Scientist: The binder covers a short strand, its flanking loops and a nearby helical patch on a DJ-1/PfpI family protein from Streptomyces. It is a nanobody, and both chains are numbered sequentially.

Target, possibly one domain of the protein: MAQRTVLLILFDGVQSLDVTGPLEVFAGAELQAPGSYGIRTASLDGAPVRTSSGLTLAPDTSLAAAPAPHTLLVPRRPGAPGARPPP

Starting nanobody: QVQLVETGGGLVQAGGSLRLSCAASGNIGRILLMGWYRQAPGKQRELVAAIFDNGMIFYADSVQGRFTISRDNAKNAVYLQMNSLTPEDTAVYFCNAAVSSGGSPGIYRMYWGQGTQVTVSS

In silico complex, binder last:
């Protein structure tokens, strides 16, 4: 059965809970049904990012090197409309 | 239920240019990003360029400086201007869009066109 790929995008200023929450959900799903989802993290250039709370997160890959995902997870970006629609 | 239709592919000599176009139609909710992937025979599909709804742009290192992505939000369209083409750019180019899946914030499903062939002869 083909694995559905999920790519979680990291960037400077990301809230760590917006990263770790989804990671725990997908890790739990993989334990229950191995091969169901492949979640990986990426930053734009592959470099580590600094969260808004001061953690440093190292991505699995860069955006360009990641296999084409089925689903893209994008944490809410400060001042950016991409995380959710503006009013 | 989003449909993506690519146009603009073809055969071109090395050093030449092509412009790819793609328009999204159907039940279009919020489109976070539109972009282009490509797949050469025997290779994995790779990201070429992406443009976000806020104007942020990404290019793969292999095309930086040669390709230009742009977006027309009113037409739900994305374009790829490809200059200084080399035979290594030969591939099927797929338009894609990341579209909101409904009430879950930050979750976007990727939709794909059928692809357009770009062939660069030496």
């Amino acid at each position: 059965m083909a694995q559905r790929t999920v790519l979680l995008i990291l960037f400077d200023g990301v809230q760590s809970l917006d990263v770790t929450g989804p990671l725990e959900v997908f890790a739990g799903a993989e334990l229950q049904a191995p091969g169901s989802y492949g979640i990986r993290t990426a930053s734009l250039d592959g470099a580590p990012v600094r969260t808004s709370s001061g953690l440093t997160l190292a991505p699995d890959t860069s955006l360009a090197a990641a296999p084409a995902p089925h689903t893209l997870l994008v944490p809410r970006r400060p001042g950016a409309p991409g995380a959710r629609p503006p009013p | 239920q989003v449909q993506l239709v690519e146009t603009g592919g073809g055969l071109v000599q090395a050093g030449g240019s092509l412009r790819l176009s793609c328009a999204a139609s159907g039940n279009i909710g919020r489109i976070l990003l539109m972009g282009w992937y490509r797949q050469a025979p025997g290779k994995q599909r790779e990201l070429v360029a992406a443009i976000f709804d806020n104007g942020m742009i990404f290019y793969a290192d292999s095309v930086q400086g040669r390709f230009t992505i742009s977006r027309d939000n009113a037409k739900n369209a994305v374009y790829l201007q490809m200059n200084s083409l080399t035979p290594e750019d030969t591939a099927v180019y797929f338009c894609n869009a990341a579209v909101s899946s409904g009430g879950s914030p930050g979750i976007y499903r990727m939709y794909w066109g059928q692809g357009t062939q770009v062939t660069v002869s030496s």

How do they meet?

Colleague: The binder's CDR3 runs along target residues H70 to V74, forming backbone hydrogen bonds. CDR1 also reaches V74, CDR2 meets the target's L44 and R77, and the framework rests on L63, A64 and A68. All structures and binding changes here come from computation, not experiment.

Scientist: What does the mutant N54Y/Y108V do?

Colleague: It ranks far lower than the start. The binder's N54, in CDR2, only grazes the target, whereas Y108, in CDR3, hydrogen-bonds through its backbone to target L72 and lies against V74. The mutant has no reliable pose. Losing that ring may matter, but the two swaps can't be separated.

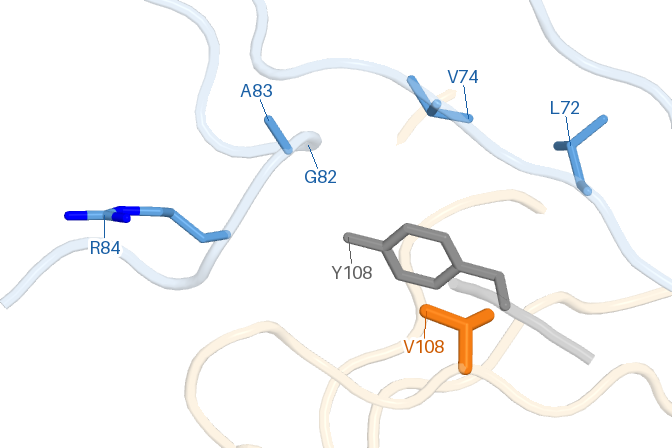
Y108V laid onto the earlier pose near target L72 and V74, with the old side chain gray, the new one orange and target residues blue. Only one of the repeated predictions is pictured each time, with dashes for its possible hydrogen bonds; only those that persist from model to model count as bonds in the text.

Scientist: And L32F, in CDR1?

Colleague: The predicted effect is positive, making this the current lead. Leucine touches target V74, while phenylalanine reaches both V74 and L72. The larger ring probably covers more of this hydrophobic patch.

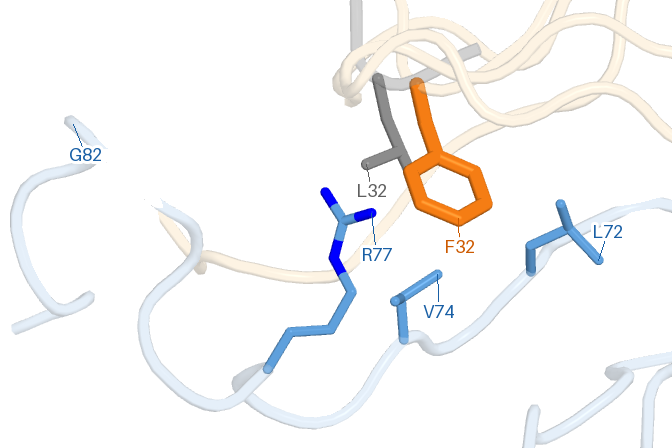
L32F beside target L72, V74 and R77.

Scientist: What about G106L/I107H, in CDR3?

Colleague: It ranks lower than the current lead. L106 keeps glycine's backbone bond to target V74 and adds packing against V74, P75 and R76. H107 touches T71 as well as isoleucine's partner, L73. The added contacts don't explain the drop, though a polar histidine may suit L73 poorly.

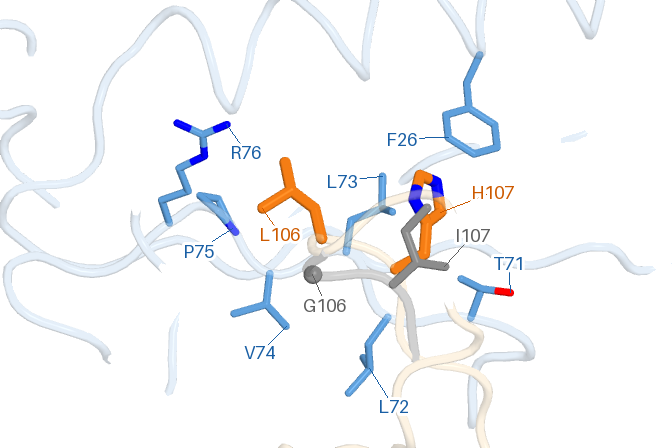
G106L/I107H along target T71 to R76.

Scientist: How does Y108R fare?

Colleague: It is predicted to bind far worse. Tyrosine bonds to the backbone of target L72 and covers V74, but with arginine no dependable pose emerges. This swap stands alone, suggesting that a flexible, charged chain is a poor substitute for a ring on that nonpolar surface.

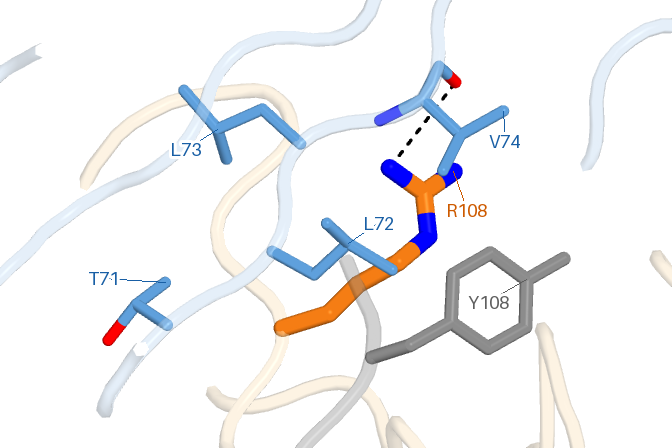
Y108R with target T71 to V74.

Scientist: Suppose CDR2 takes F52D/M56Q.

Colleague: The predicted effect is negative. The binder's F52 rests on target L63, while aspartate merely brushes R77. Glutamine loses methionine's faint contact with target L44, and the binder's L47 also leaves L63. Both swaps are more polar, which plausibly weakens the cover over these leucines.

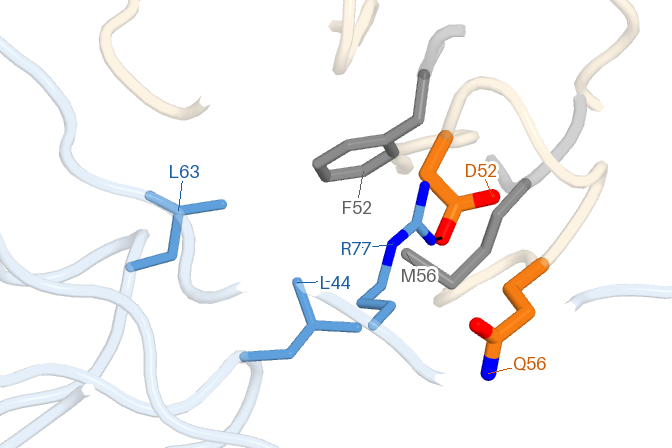
F52D/M56Q near target L44, L63 and R77.

Scientist: What happens with F32V/M110E?

Colleague: That mutant ranks much lower. In the current lead, F32 covers target L72 and V74, and M110, in CDR3, sits against P69, H70 and L72, with a backbone bond to H70. The mutant can't be placed with confidence. Shrinking one side chain or charging the other could each spoil the packing around L72.

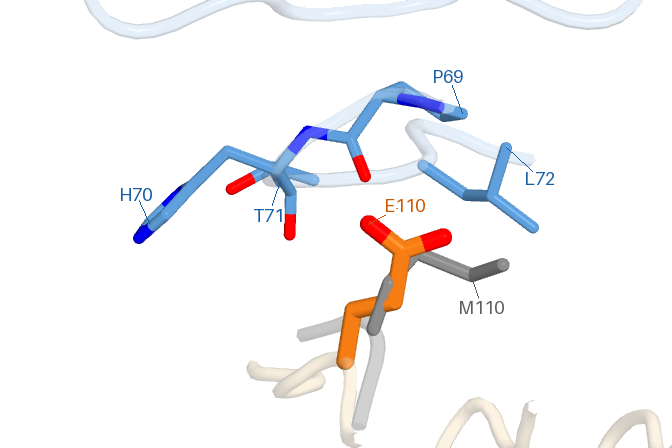
M110E laid onto the earlier pose beside target P69 to L72.

Scientist: And M56R/G106V?

Colleague: This pair is predicted to bind better and becomes the current lead. Arginine settles against target L44, which methionine only skims, perhaps using the hydrocarbon part of its chain. V106 retains the backbone bond to V74 and may stiffen CDR3, since valine's branching favors extended backbones. Either swap could be responsible.

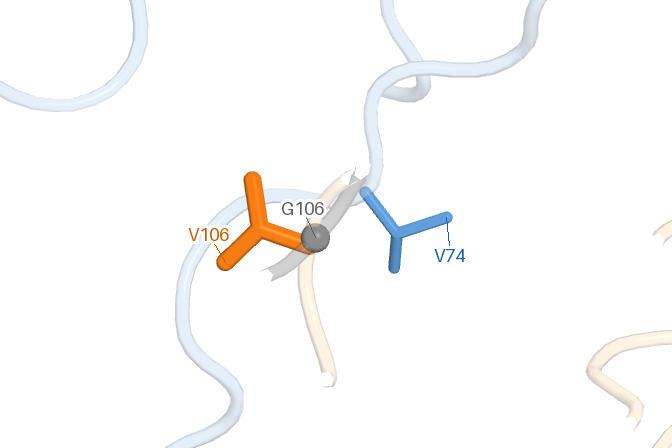
G106V next to target V74.

Scientist: What does I107L/Y108F give?

Colleague: It ranks higher and takes over as the current lead. L107 contacts target T71 in addition to L73. F108 keeps tyrosine's backbone bond to L72 and its contact with V74, so the hydroxyl looks dispensable. The binder's V106 now also nestles against V74 and P75. The segment seems to fit more snugly, though neither swap can claim that alone.

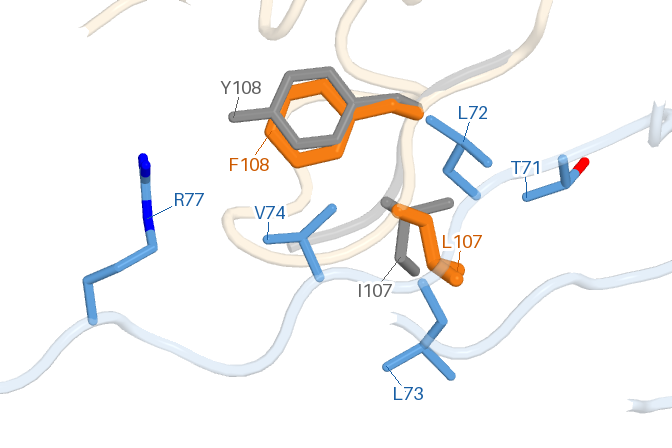
I107L/Y108F with target T71 to V74 and R77.

Scientist: How about F52Y/L107G?

Colleague: The predicted effect is strongly negative. The binder's F52 lies against target L44 and L63, and L107 against T71 and L73, but the mutant's pose is uncertain. Glycine removes a side chain and loosens the backbone, while tyrosine brings a hydroxyl toward two leucines. Either might be costly.

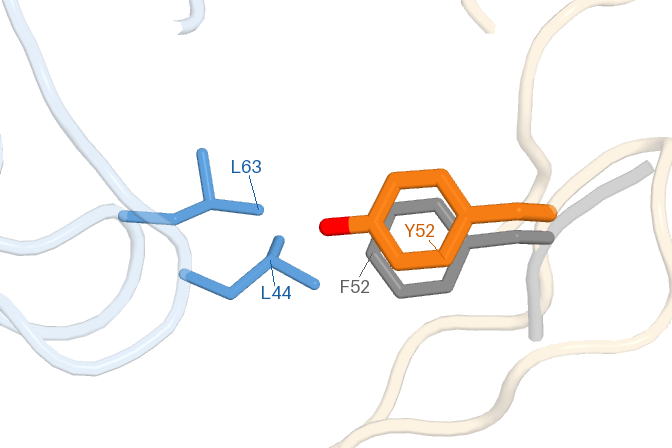
F52Y near target L44 and L63.

Scientist: And D53N/F108W?

Colleague: It is predicted to bind worse. The binder's D53, in CDR2, forms a salt bridge with target R77, whereas neutral asparagine makes no lasting contact. F32 loses a contact with R77 too. W108 preserves the bond to L72 and the packing on V74, so the missing charge is the likelier cause, though tryptophan's bulk may contribute.

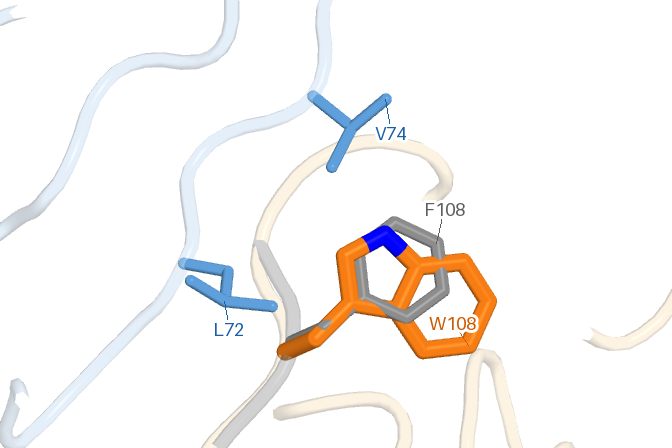
F108W beside target L72 and V74.

Scientist: What comes of F58W/L107Y?

Colleague: It ranks about level, so the current lead stays. W58, in CDR2, meets target L44 and A64 just as phenylalanine does, and Y107 keeps leucine's partners, T71 and L73. The binder's V106 gains a contact with L73. Both sites seem to have room for more bulk without evident benefit.

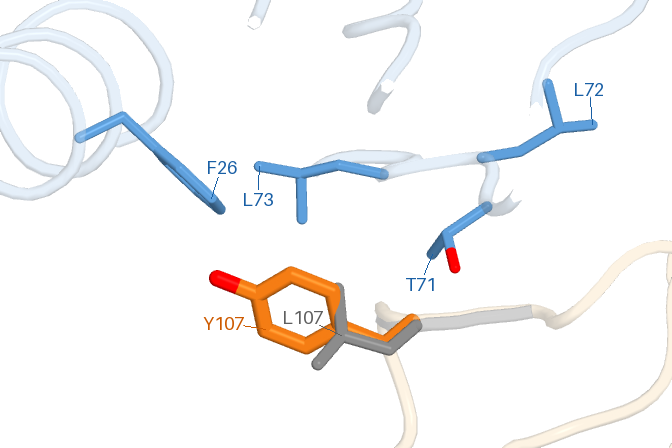
L107Y with target F26, T71, L72 and L73.

Scientist: What about A98G/R109K, in CDR3?

Colleague: This mutant ranks lower. Glycine gives up alanine's light touch on target L72, lysine leans on H70 as arginine does, and the binder's L33 picks up L72. Such small shifts leave the decline unexplained, although glycine might loosen the base of the loop.

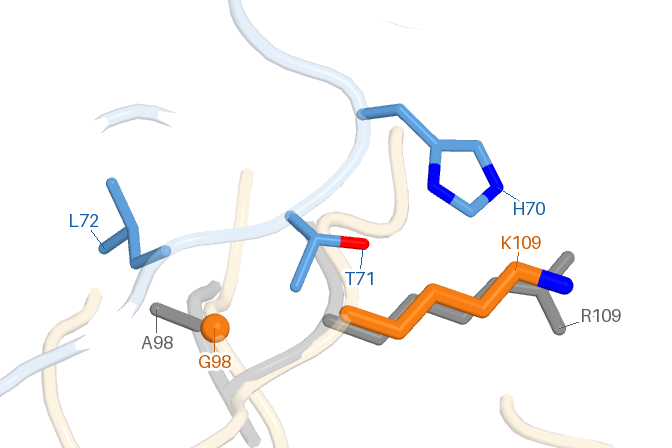
A98G/R109K near target H70, T71 and L72.

Scientist: And F52E/R109T?

Colleague: It is predicted to bind much worse. E52 keeps the contact with target L44 and gains a salt bridge to R77, but loses L63. The short T109 hardly reaches H70, which arginine rests against. The new charge pair apparently can't make up for the packing lost across the two sites.

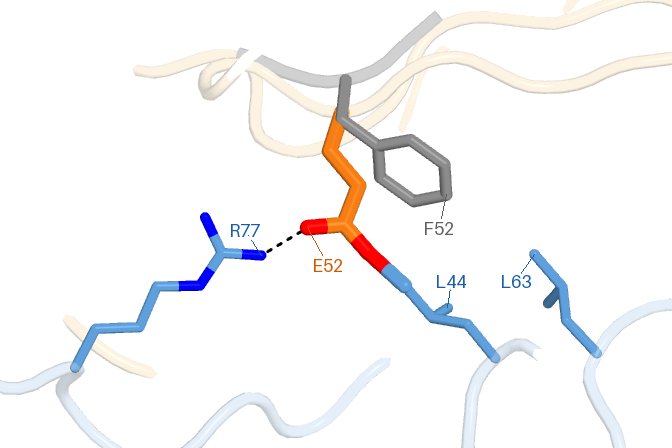
F52E among target L44, L63 and R77.

Scientist: How does L33M/M110Y compare?

Colleague: The predicted effect is positive, and it is the new current lead. In CDR1, position 33 trades a glancing contact with target L72 for one with L63. Y110 keeps the backbone bond to H70 and the packing on P69 and L72, though not on H70. The binder's A98 now sits against L72. Rings often pack well on proline, which may help, but tyrosine's share is unknown.

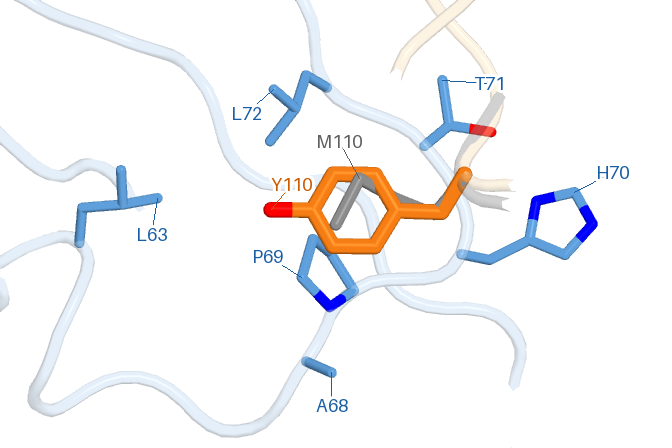
M110Y with target L63 and A68 to L72.

Scientist: What does G102S/G103E do in CDR3?

Colleague: The ranking is essentially unchanged, and the swaps aren't kept. Neither position holds a steady contact before or after. Elsewhere, the binder's F32 and F52 meet target P87, and N54 hydrogen-bonds to the backbone of P86. These contacts are at the end of the target chain, which may be too mobile to add much.

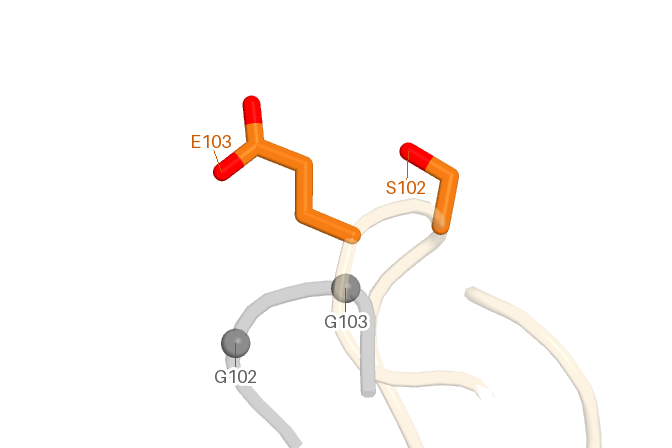
G102S/G103E with the old binder laid onto the new pose and no target residue close enough to draw.

Scientist: And F58V?

Colleague: The predicted effect is roughly neutral, leaving the current lead in place. Valine keeps phenylalanine's contact with target L44 but no longer reaches A64. Since tryptophan also appears tolerated, side-chain size seems to matter little here.

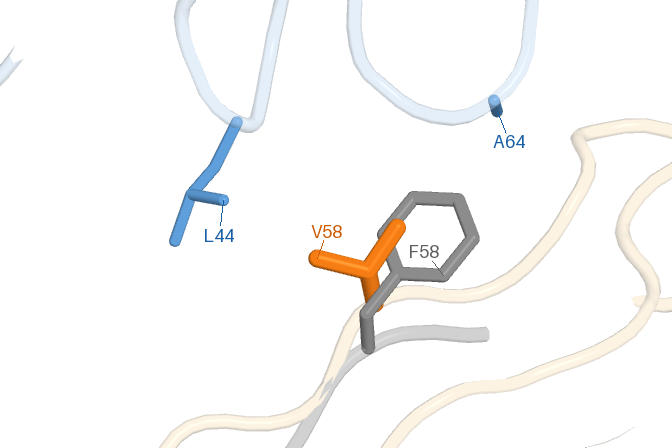
F58V beside target L44 and A64.

Scientist: What about R30G/L107Q?

Colleague: It ranks far lower. Glycine removes the binder's R30, in CDR1, from beside the like-charged target R77, which ought to ease repulsion. Q107 still touches T71 and L73, but the binder's A98 loses L72 and V106 loses V74 and P75, while P105 gains target P22. A polar side chain at 107 may unsettle CDR3, although the glycine could also be to blame.

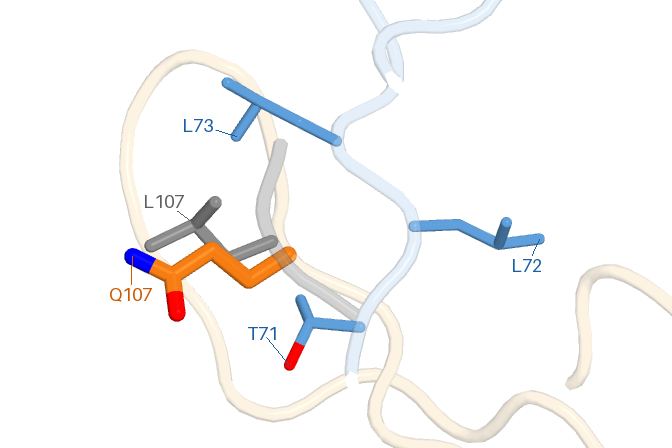
L107Q with target T71, L72 and L73.

Scientist: Which design is best overall?

Colleague: The one carrying L32F/L33M/M56R/G106V/I107L/Y108F/M110Y. It is predicted to bind far better than the start, and its interface is modelled with confidence.

Its sequence is: QVQLVETGGGLVQAGGSLRLSCAASGNIGRIFMMGWYRQAPGKQRELVAAIFDNGRIFYADSVQGRFTISRDNAKNAVYLQMNSLTPEDTAVYFCNAAVSSGGSPVLFRYYWGQGTQVTVSS

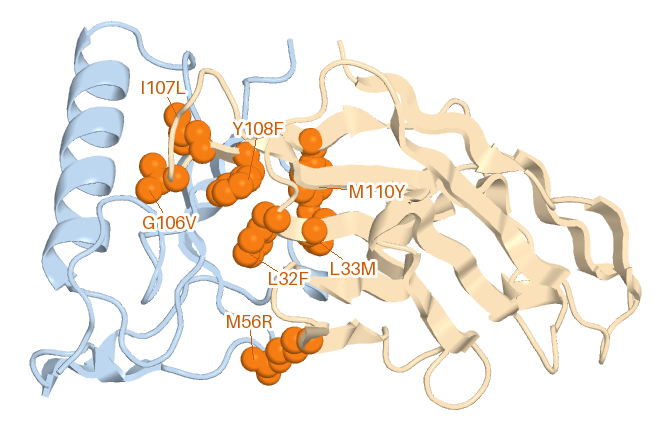
The whole final complex, with the target pale blue, the binder pale orange and side chains that differ from the start as orange spheres.

Scientist: So what does this target want from a binder?

Colleague: The predictions favor a CDR3 that pairs with the target's strand, with backbone bonds from binder positions 106, 108 and 110 to V74, L72 and H70. Around those bonds they favor largely hydrophobic side chains: valine at 106, leucine or tyrosine at 107, phenylalanine at 108 and tyrosine at 110. The clearest single gain is phenylalanine at 32, over target L72 and V74.

They also favor keeping the binder's F52 on target L44 and L63, D53 paired with R77, R56 against L44 and R109 against H70. Positions 58, 102 and 103 look more permissive.

The clearest thing to avoid is arginine at 108. Mutants with valine at 32 or 108, glycine, histidine or glutamine at 107, an acid at 52 or 110, or no charge at 53 also rank lower, though each has a second swap that may share the blame. Above all, the predictions favor keeping the target's leucines and V74 covered by nonpolar groups, even where a new salt bridge is on offer.